# Shaping a minibinder against a bacterial methyltransferase

The starting design is a 63-residue helical minibinder that rests its first and third helices on phosphatidylethanolamine N-methyltransferase from Parvibaculaceae.

Target: MTDIIQPAKKSSFLNFIWQFIRNPKSVGAIAPSGAVLSRKMATGLDANSRVLELGGGTGTLTRGIANAGVTGSNLTVIEMNPDFIRSLTEQFPGARIVDHSAFEIETLPAEVCDLNAVVSGLPLVNMSRDNHRAIMRGAFSRLKPGGCYRQFTYRPRCPIGPDVLEEFGLKATYEAMALRNLPPAFVYRIERT

Starting design: DEEEAMEAVVRRIADLFFAYLDSGGGDEDLYEELKSALAYAKENFDNPEVYKFIQFVEEMISN

Modelled complex:
Amino acid sequence: MTDIIQPAKKSSFLNFIWQFIRNPKSVGAIAPSGAVLSRKMATGLDANSRVLELGGGTGTLTRGIANAGVTGSNLTVIEMNPDFIRSLTEQFPGARIVDHSAFEIETLPAEVCDLNAVVSGLPLVNMSRDNHRAIMRGAFSRLKPGGCYRQFTYRPRCPIGPDVLEEFGLKATYEAMALRNLPPAFVYRIERT
Amino acid sequence: DEEEAMEAVVRRIADLFFAYLDSGGGDEDLYEELKSALAYAKENFDNPEVYKFIQFVEEMISN
Repeated sequence: MTDIIQPAKKSSFLNFIWQFIRNPKSVGAIAPSGAVLSRKMATGLDANSRVLELGGGTGTLTRGIANAGVTGSNLTVIEMNPDFIRSLTEQFPGARIVDHSAFEIETLPAEVCDLNAVVSGLPLVNMSRDNHRAIMRGAFSRLKPGGCYRQFTYRPRCPIGPDVLEEFGLKATYEAMALRNLPPAFVYRIERT
Repeated sequence: DEEEAMEAVVRRIADLFFAYLDSGGGDEDLYEELKSALAYAKENFDNPEVYKFIQFVEEMISN
């Protein structure tokens, strides 16, 4: 015997998951135990690493990168939301926080180059294939040979399709899972073949 | 190894769950595959984070 009160709970959960999938803000706000994810996204980084972060948000991934030793001019963070930019600047005063589109990485200052890693929390699953091309083209124009692009996603598949990867001579490898996220977060490394 | 097997099953559950949601919640074949994967994970893994994920999925797909 279904009670009218109980159907509202199911509808509420479905709305939550759809907003979660579609909204980059909800990704940042819903990952309260992001320390595990941020550490996995910063794998292999150290004080000698040069890093570009795409979509700094609340600074959860940024903190993981900084904790790995990446500070000062070695850390560039792209963010377009002015409230996040202000917060990131306060949290990471030595880092380069840049109001810039991730679709126009190629127009960043020339000194943002020879990167060891690009680290992305952007919701690629909600973006067009042309946006994926722009991000891959820009990121790999600034990565040094052997550098990698790391992406987390809540879907268990690389959000960059095989056609785009092939177009740029790239491969994607599943690297890790952060189980403490709900739902779990999956980490992919993208690199030149 | 058991950790790699657990991760593979969690990834499969996530894949089925999102495919089911993308179908609008009406694909009976996806629903049955998802239920089977959830049952397998409950029977084969003793991990509190996996149980939390299973419970989350079960609540989201229950009518």

Helix 1 lies across the target's Y154 to R157 loop and the strand residues Y174, M177 and F186. Helix 3 leans on the target's L179 to P184 loop. All structures and outcomes here come from computation, and none from experiment. Each edit is made in the binder, and each mutant is built on and compared with the best design so far.

## Helix 3 and the C-terminus

What happens when F56R puts a charge in place of a ring that packs on the target's L182? The mutant ranks lower and has no reliable pose. Arginine is probably a poor substitute while this position's only partner is a leucine.

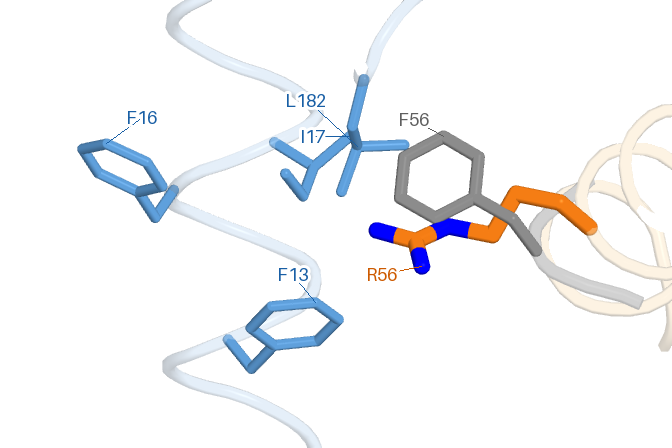
F56R near the target's F13, F16, I17 and L182, with the old side chain gray, the new one orange and target residues blue. In every panel, a dashed line is a polar contact in that particular model; a bond that most other predictions lack is treated as absent in the text.

How do K52V and F53V fare together? K52 grazes the target's L182, while F53 covers L182, P183 and P184. Predicted affinity is lower, and the binder's placement becomes uncertain. Valine may be too short to cover the two prolines, though either edit could be responsible.

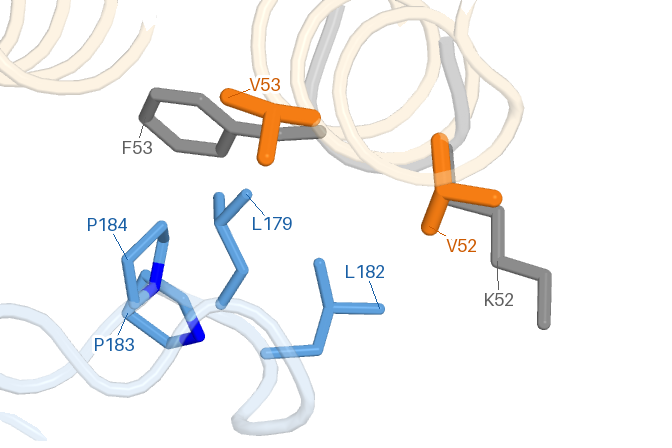
K52V and F53V, laid onto the earlier pose, by the target's L179 and L182 to P184.

Does N63E matter, at a terminal residue with no lasting target contact? The ranking is essentially unchanged, so the starting design stays. The glutamate finds no steady partner either, although elsewhere the binder's R11 loses touch with the target's P156.

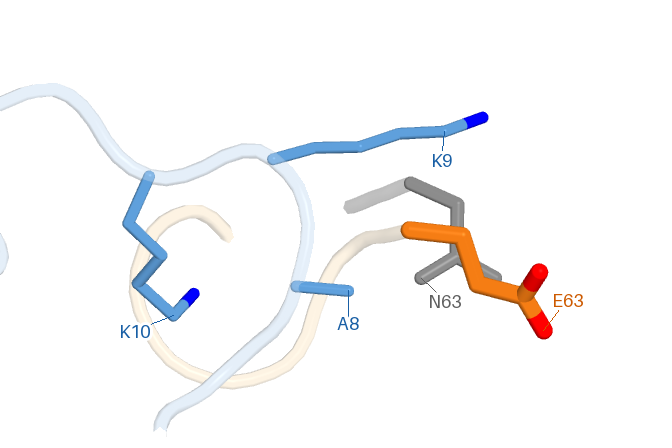
N63E with the target's A8, K9 and K10.

## Across both helices

What follows from A14L with F17L? A14 sits against the target's P156 and F186, and the binder's F17 has no consistent contact. The pair is predicted to destabilize the complex, and no dependable pose emerges. Leucine may crowd a space that suits alanine.

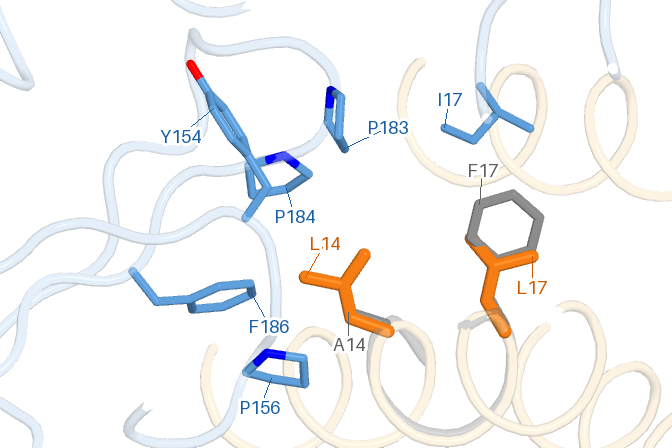
A14L and F17L, laid onto the earlier pose, near the target's Y154, P156, P184 and F186.

What about D22K with E49M? D22 forms a salt bridge with the target's R155, and E49 lies against its L179 and R180. This mutant ranks lower, with an unresolved pose. Lysine would face a like charge in R155, a plausible cost that cannot be separated from the effect of E49M.

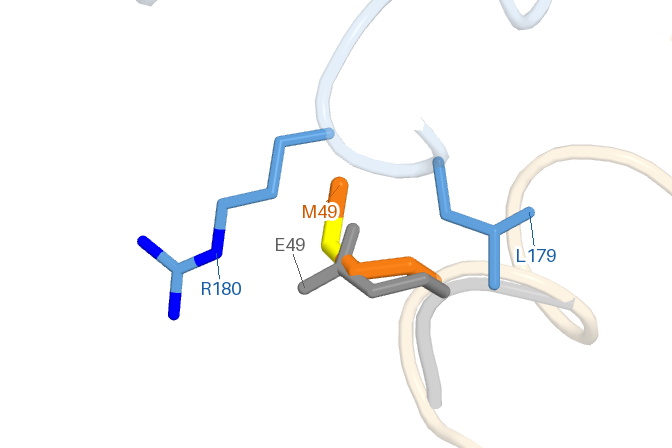
E49M, laid onto the earlier pose, beside the target's L179 and R180.

What do two leucines, F53L and M60L, do? F53 covers the target's L182 to P184, and M60 only brushes its F13. Predicted affinity falls, and the model cannot place the binder with confidence. As with valine, losing the ring at 53 may matter, since aromatic faces stack well on proline.

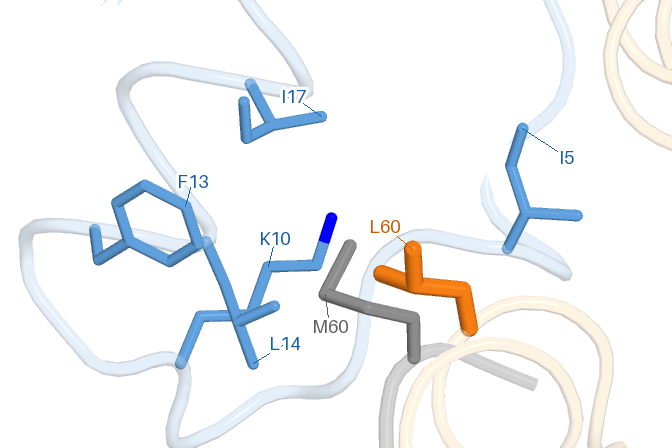
M60L near the target's K10, F13, L14 and I17.

How does R11M combine with F53Y? R11 packs on the target's P156, Y174 and F186, and F53 on its L182 to P184. The combination is predicted to stabilize the complex and becomes the best design so far. The pose shifts, with M11 keeping all three partners and Y53 resting on P184. Methionine may suit this largely nonpolar patch by offering reach without charge, but neither edit is tested alone.

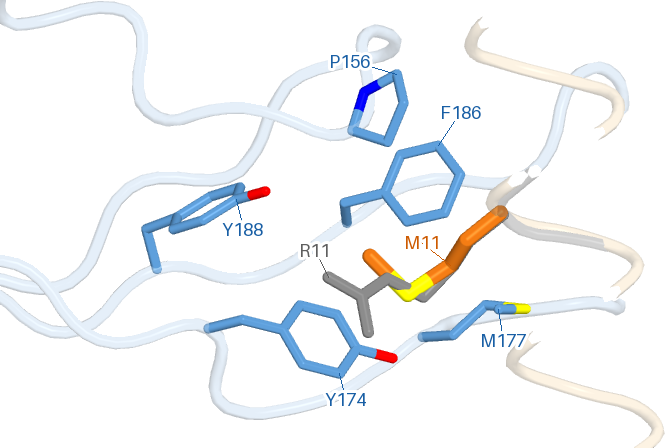
R11M by the target's P156, Y174, M177 and F186, with the old binder laid onto the new pose.

## Along the face of helix 3

What does F56R do now that F56 touches the target's F20 as well as L182? Predicted affinity is about level, and the edit is not kept. R56 retains both partners and hydrogen-bonds to the backbone of F20, which may offset the loss of the ring.

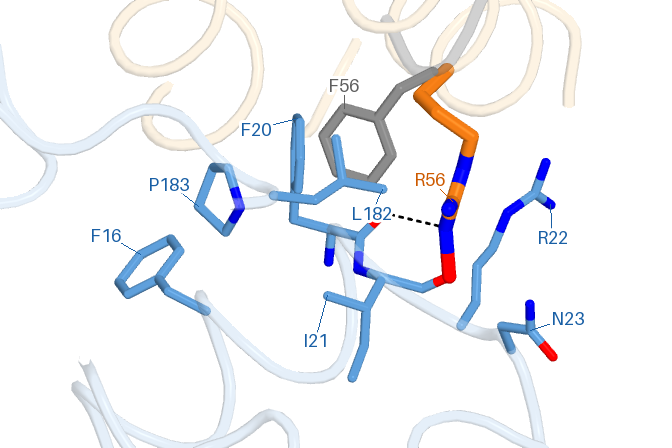
F56R among the target's F16, F20, N23 and L182.

What comes of E49W with M60Q? E49 lies against the target's L179 and R180, while M60 has no steady partner. The mutant ranks higher, and both edits are carried forward. W49 adds the target's N181, and Q60 makes no lasting contact. The binder's V10, L21 and V50 also gain the target's P184, F13 and L179, respectively. The broad tryptophan ring probably covers the loop more fully, though the gain belongs to the pair.

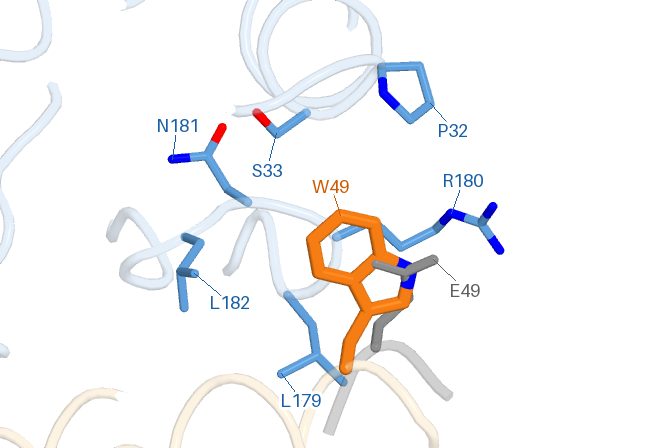
E49W beside the target's L179 to L182.

And W49Y with V50I? W49 spans the target's L179 to N181, and V50 touches L179. Predicted affinity is lower, so W49 and V50 stay. Y49 no longer reaches N181, and I50 loses steady contact with L179. Either loss could loosen the hold on this loop.

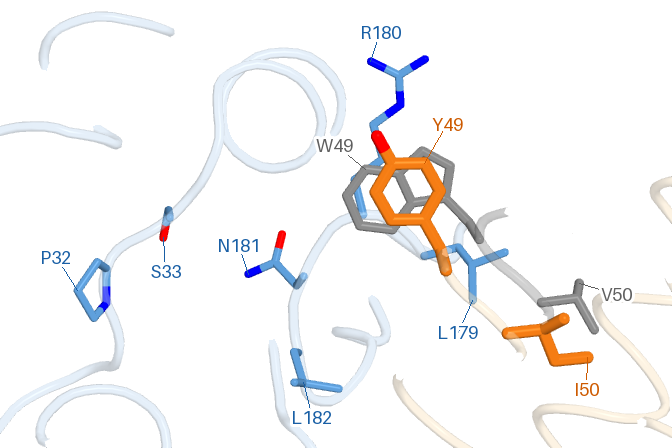
W49Y and V50I by the target's L179 to L182.

## Helix 1 and its partners on helix 3

What is the effect of two new rings, E7W and L21Y? E7 packs on the target's M177, and L21 on its F13. The mutant ranks far lower and yields no trustworthy pose. Added bulk at either end of helix 1 may keep it from seating, but there are no contacts to confirm this.

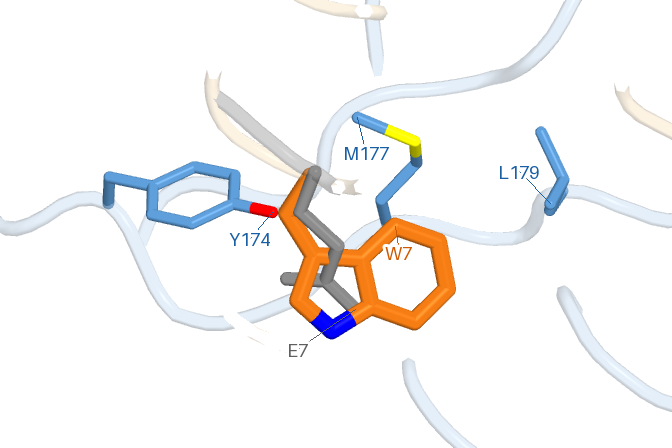
E7W near the target's Y174, M177 and L179.

What if D15F and Y53D trade an acid and a ring between the helices? D15 touches the target's P156 and forms a salt bridge with R157, while Y53 covers its L182 to P184. The pair is predicted to destabilize the complex severely, leaving the pose undetermined. A short, charged aspartate seems ill suited to that nonpolar loop, and D15F may add to the cost.

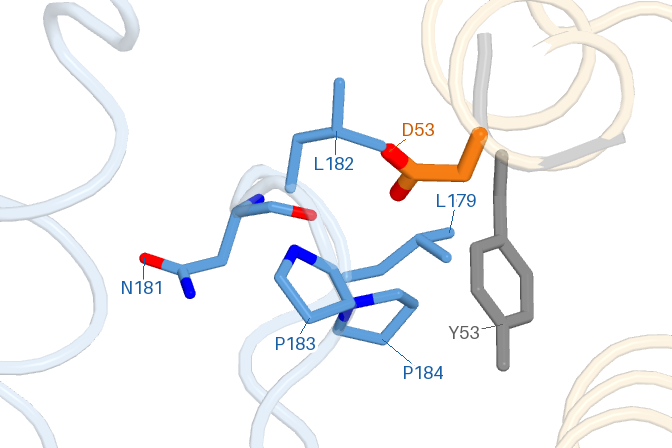
Y53D, laid onto the earlier pose, by the target's L182, P183 and P184.

How do D15E and K52Q compare? D15 pairs with the target's R157 and touches P156, and K52 only skims L182. Predicted affinity is higher, making this the best design so far. The pose shifts again: E15 keeps P156 but not the salt bridge, and Q52 packs on the target's F20 and L182. The binder's E3 gains a salt bridge with the target's R180, while its Y53 and F56 leave L182. The benefit may come from this overall reseating.

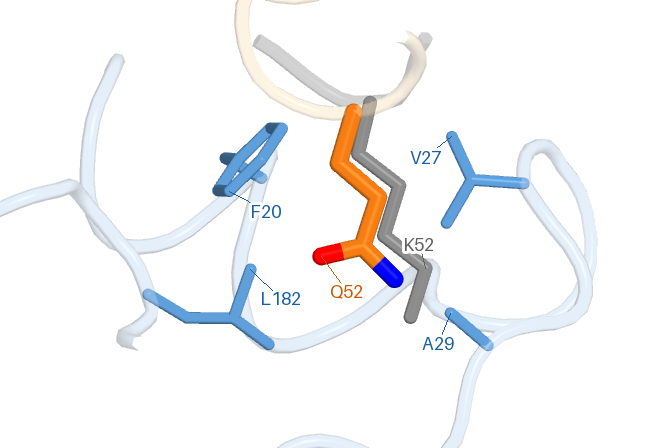
K52Q among the target's F20, V27, A29 and L182, with the old binder laid onto the new pose.

## Facing the target's N-terminal helix

What does F56R do with F56 now lying on the target's F16 and F20? The mutant ranks higher, and R56 is kept. It packs on the target's Q19 and F20 and hydrogen-bonds to the backbone of Q19 and N23. The binder's F17 and F18 pick up the target's F16, and its P48 reaches V27. Arginine can cap the exposed carbonyls at a helix end, so its value probably depends on a pose that brings them within reach.

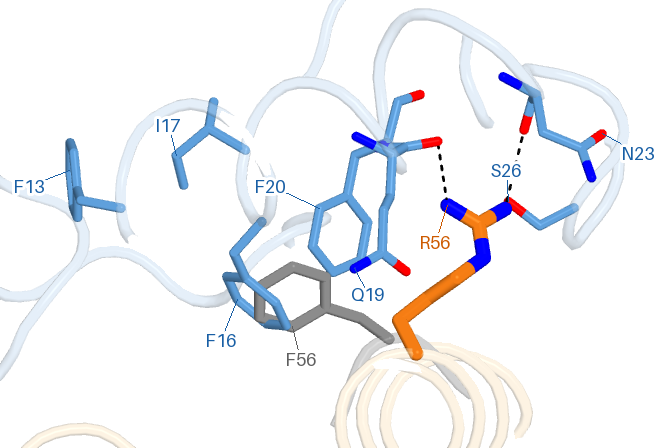
F56R beside the target's F16, Q19, F20 and N23.

## The middle of helix 1

What happens with two isoleucines, M11I and E15I? M11 touches the target's P156, Y174, M177 and F186, and E15 touches P156. Predicted affinity drops, and neither edit is kept. I15 holds on to P156, but I11 loses it, and the binder's P48 and W49 lose the target's V27. The shorter, branched side chain at 11 may lack methionine's reach, though E15I could contribute.

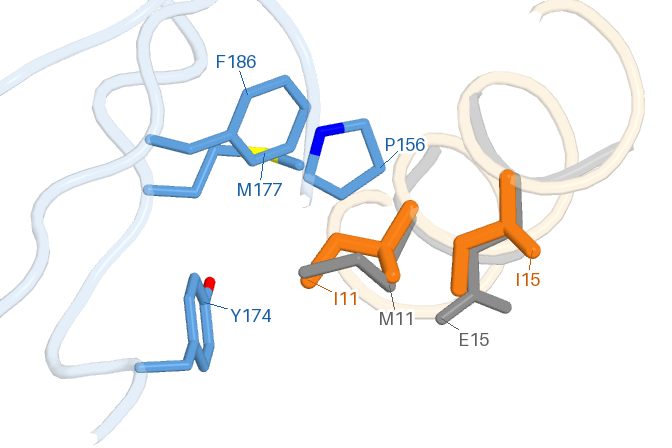
M11I and E15I against the target's P156, Y174, M177 and F186.

What does A14R alone do to the alanine's contact with the target's P156 and F186? It is predicted to destabilize the complex greatly, and no credible pose remains. Together with the earlier leucine mutant, this suggests a site with little room for a larger side chain.

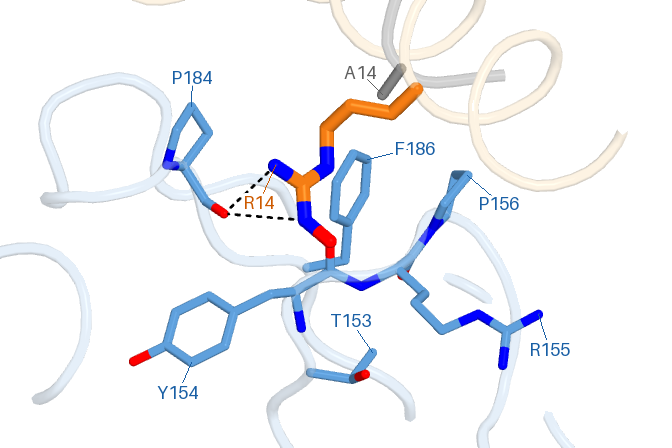
A14R near the target's Y154, R155, P156 and F186.

## What this target wants

The best design overall carries R11M, D15E, E49W, K52Q, F53Y, F56R and M60Q. It ranks far higher than the start, with a confidently predicted interface.

Final design: DEEEAMEAVVMRIAELFFAYLDSGGGDEDLYEELKSALAYAKENFDNPWVYQYIQRVEEQISN

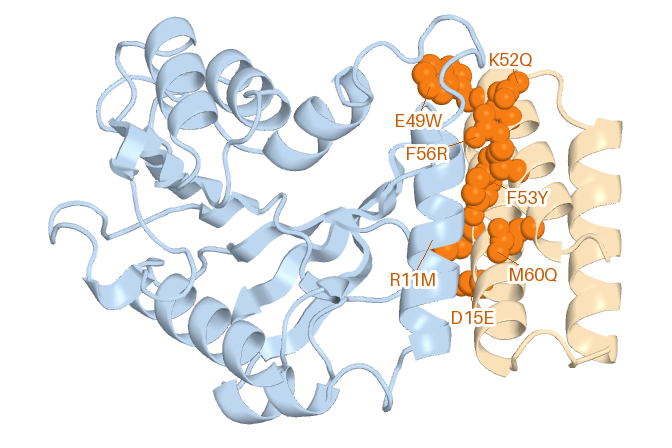
The final complex, with the target pale blue, the binder pale orange and side chains that differ from the start as orange spheres.

On helix 1, the predictions favor a small residue at 14 and a flexible, nonpolar one at 11, against the target's P156 and F186. The binder's M6, E7 and V10 cover the target's M177 and L179, and its F17 and F18 meet the target's F16. Acids at 3 and 22 pair with the target's R180 and R155, whereas the salt bridge to R157 appears dispensable.

On helix 3, they favor tryptophan at 49, reaching the target's V27, A29 and R180 to L182, with a neutral glutamine at 52 beside V27 and L182. Position 53 appears to need an aromatic ring for the target's F16, F20, P183 and P184. Arginine at 56 is favored once it can reach the backbone of the target's Q19 and N23, and the binder's Q60 also hydrogen-bonds to Q19.

The predictions argue most directly against a bulky, charged residue at 14. With less certainty, because these edits come in pairs, they discourage losing the ring at 53, shrinking 49, a positive charge at 22, isoleucines at 11 and 15, and large rings at 7 and 21.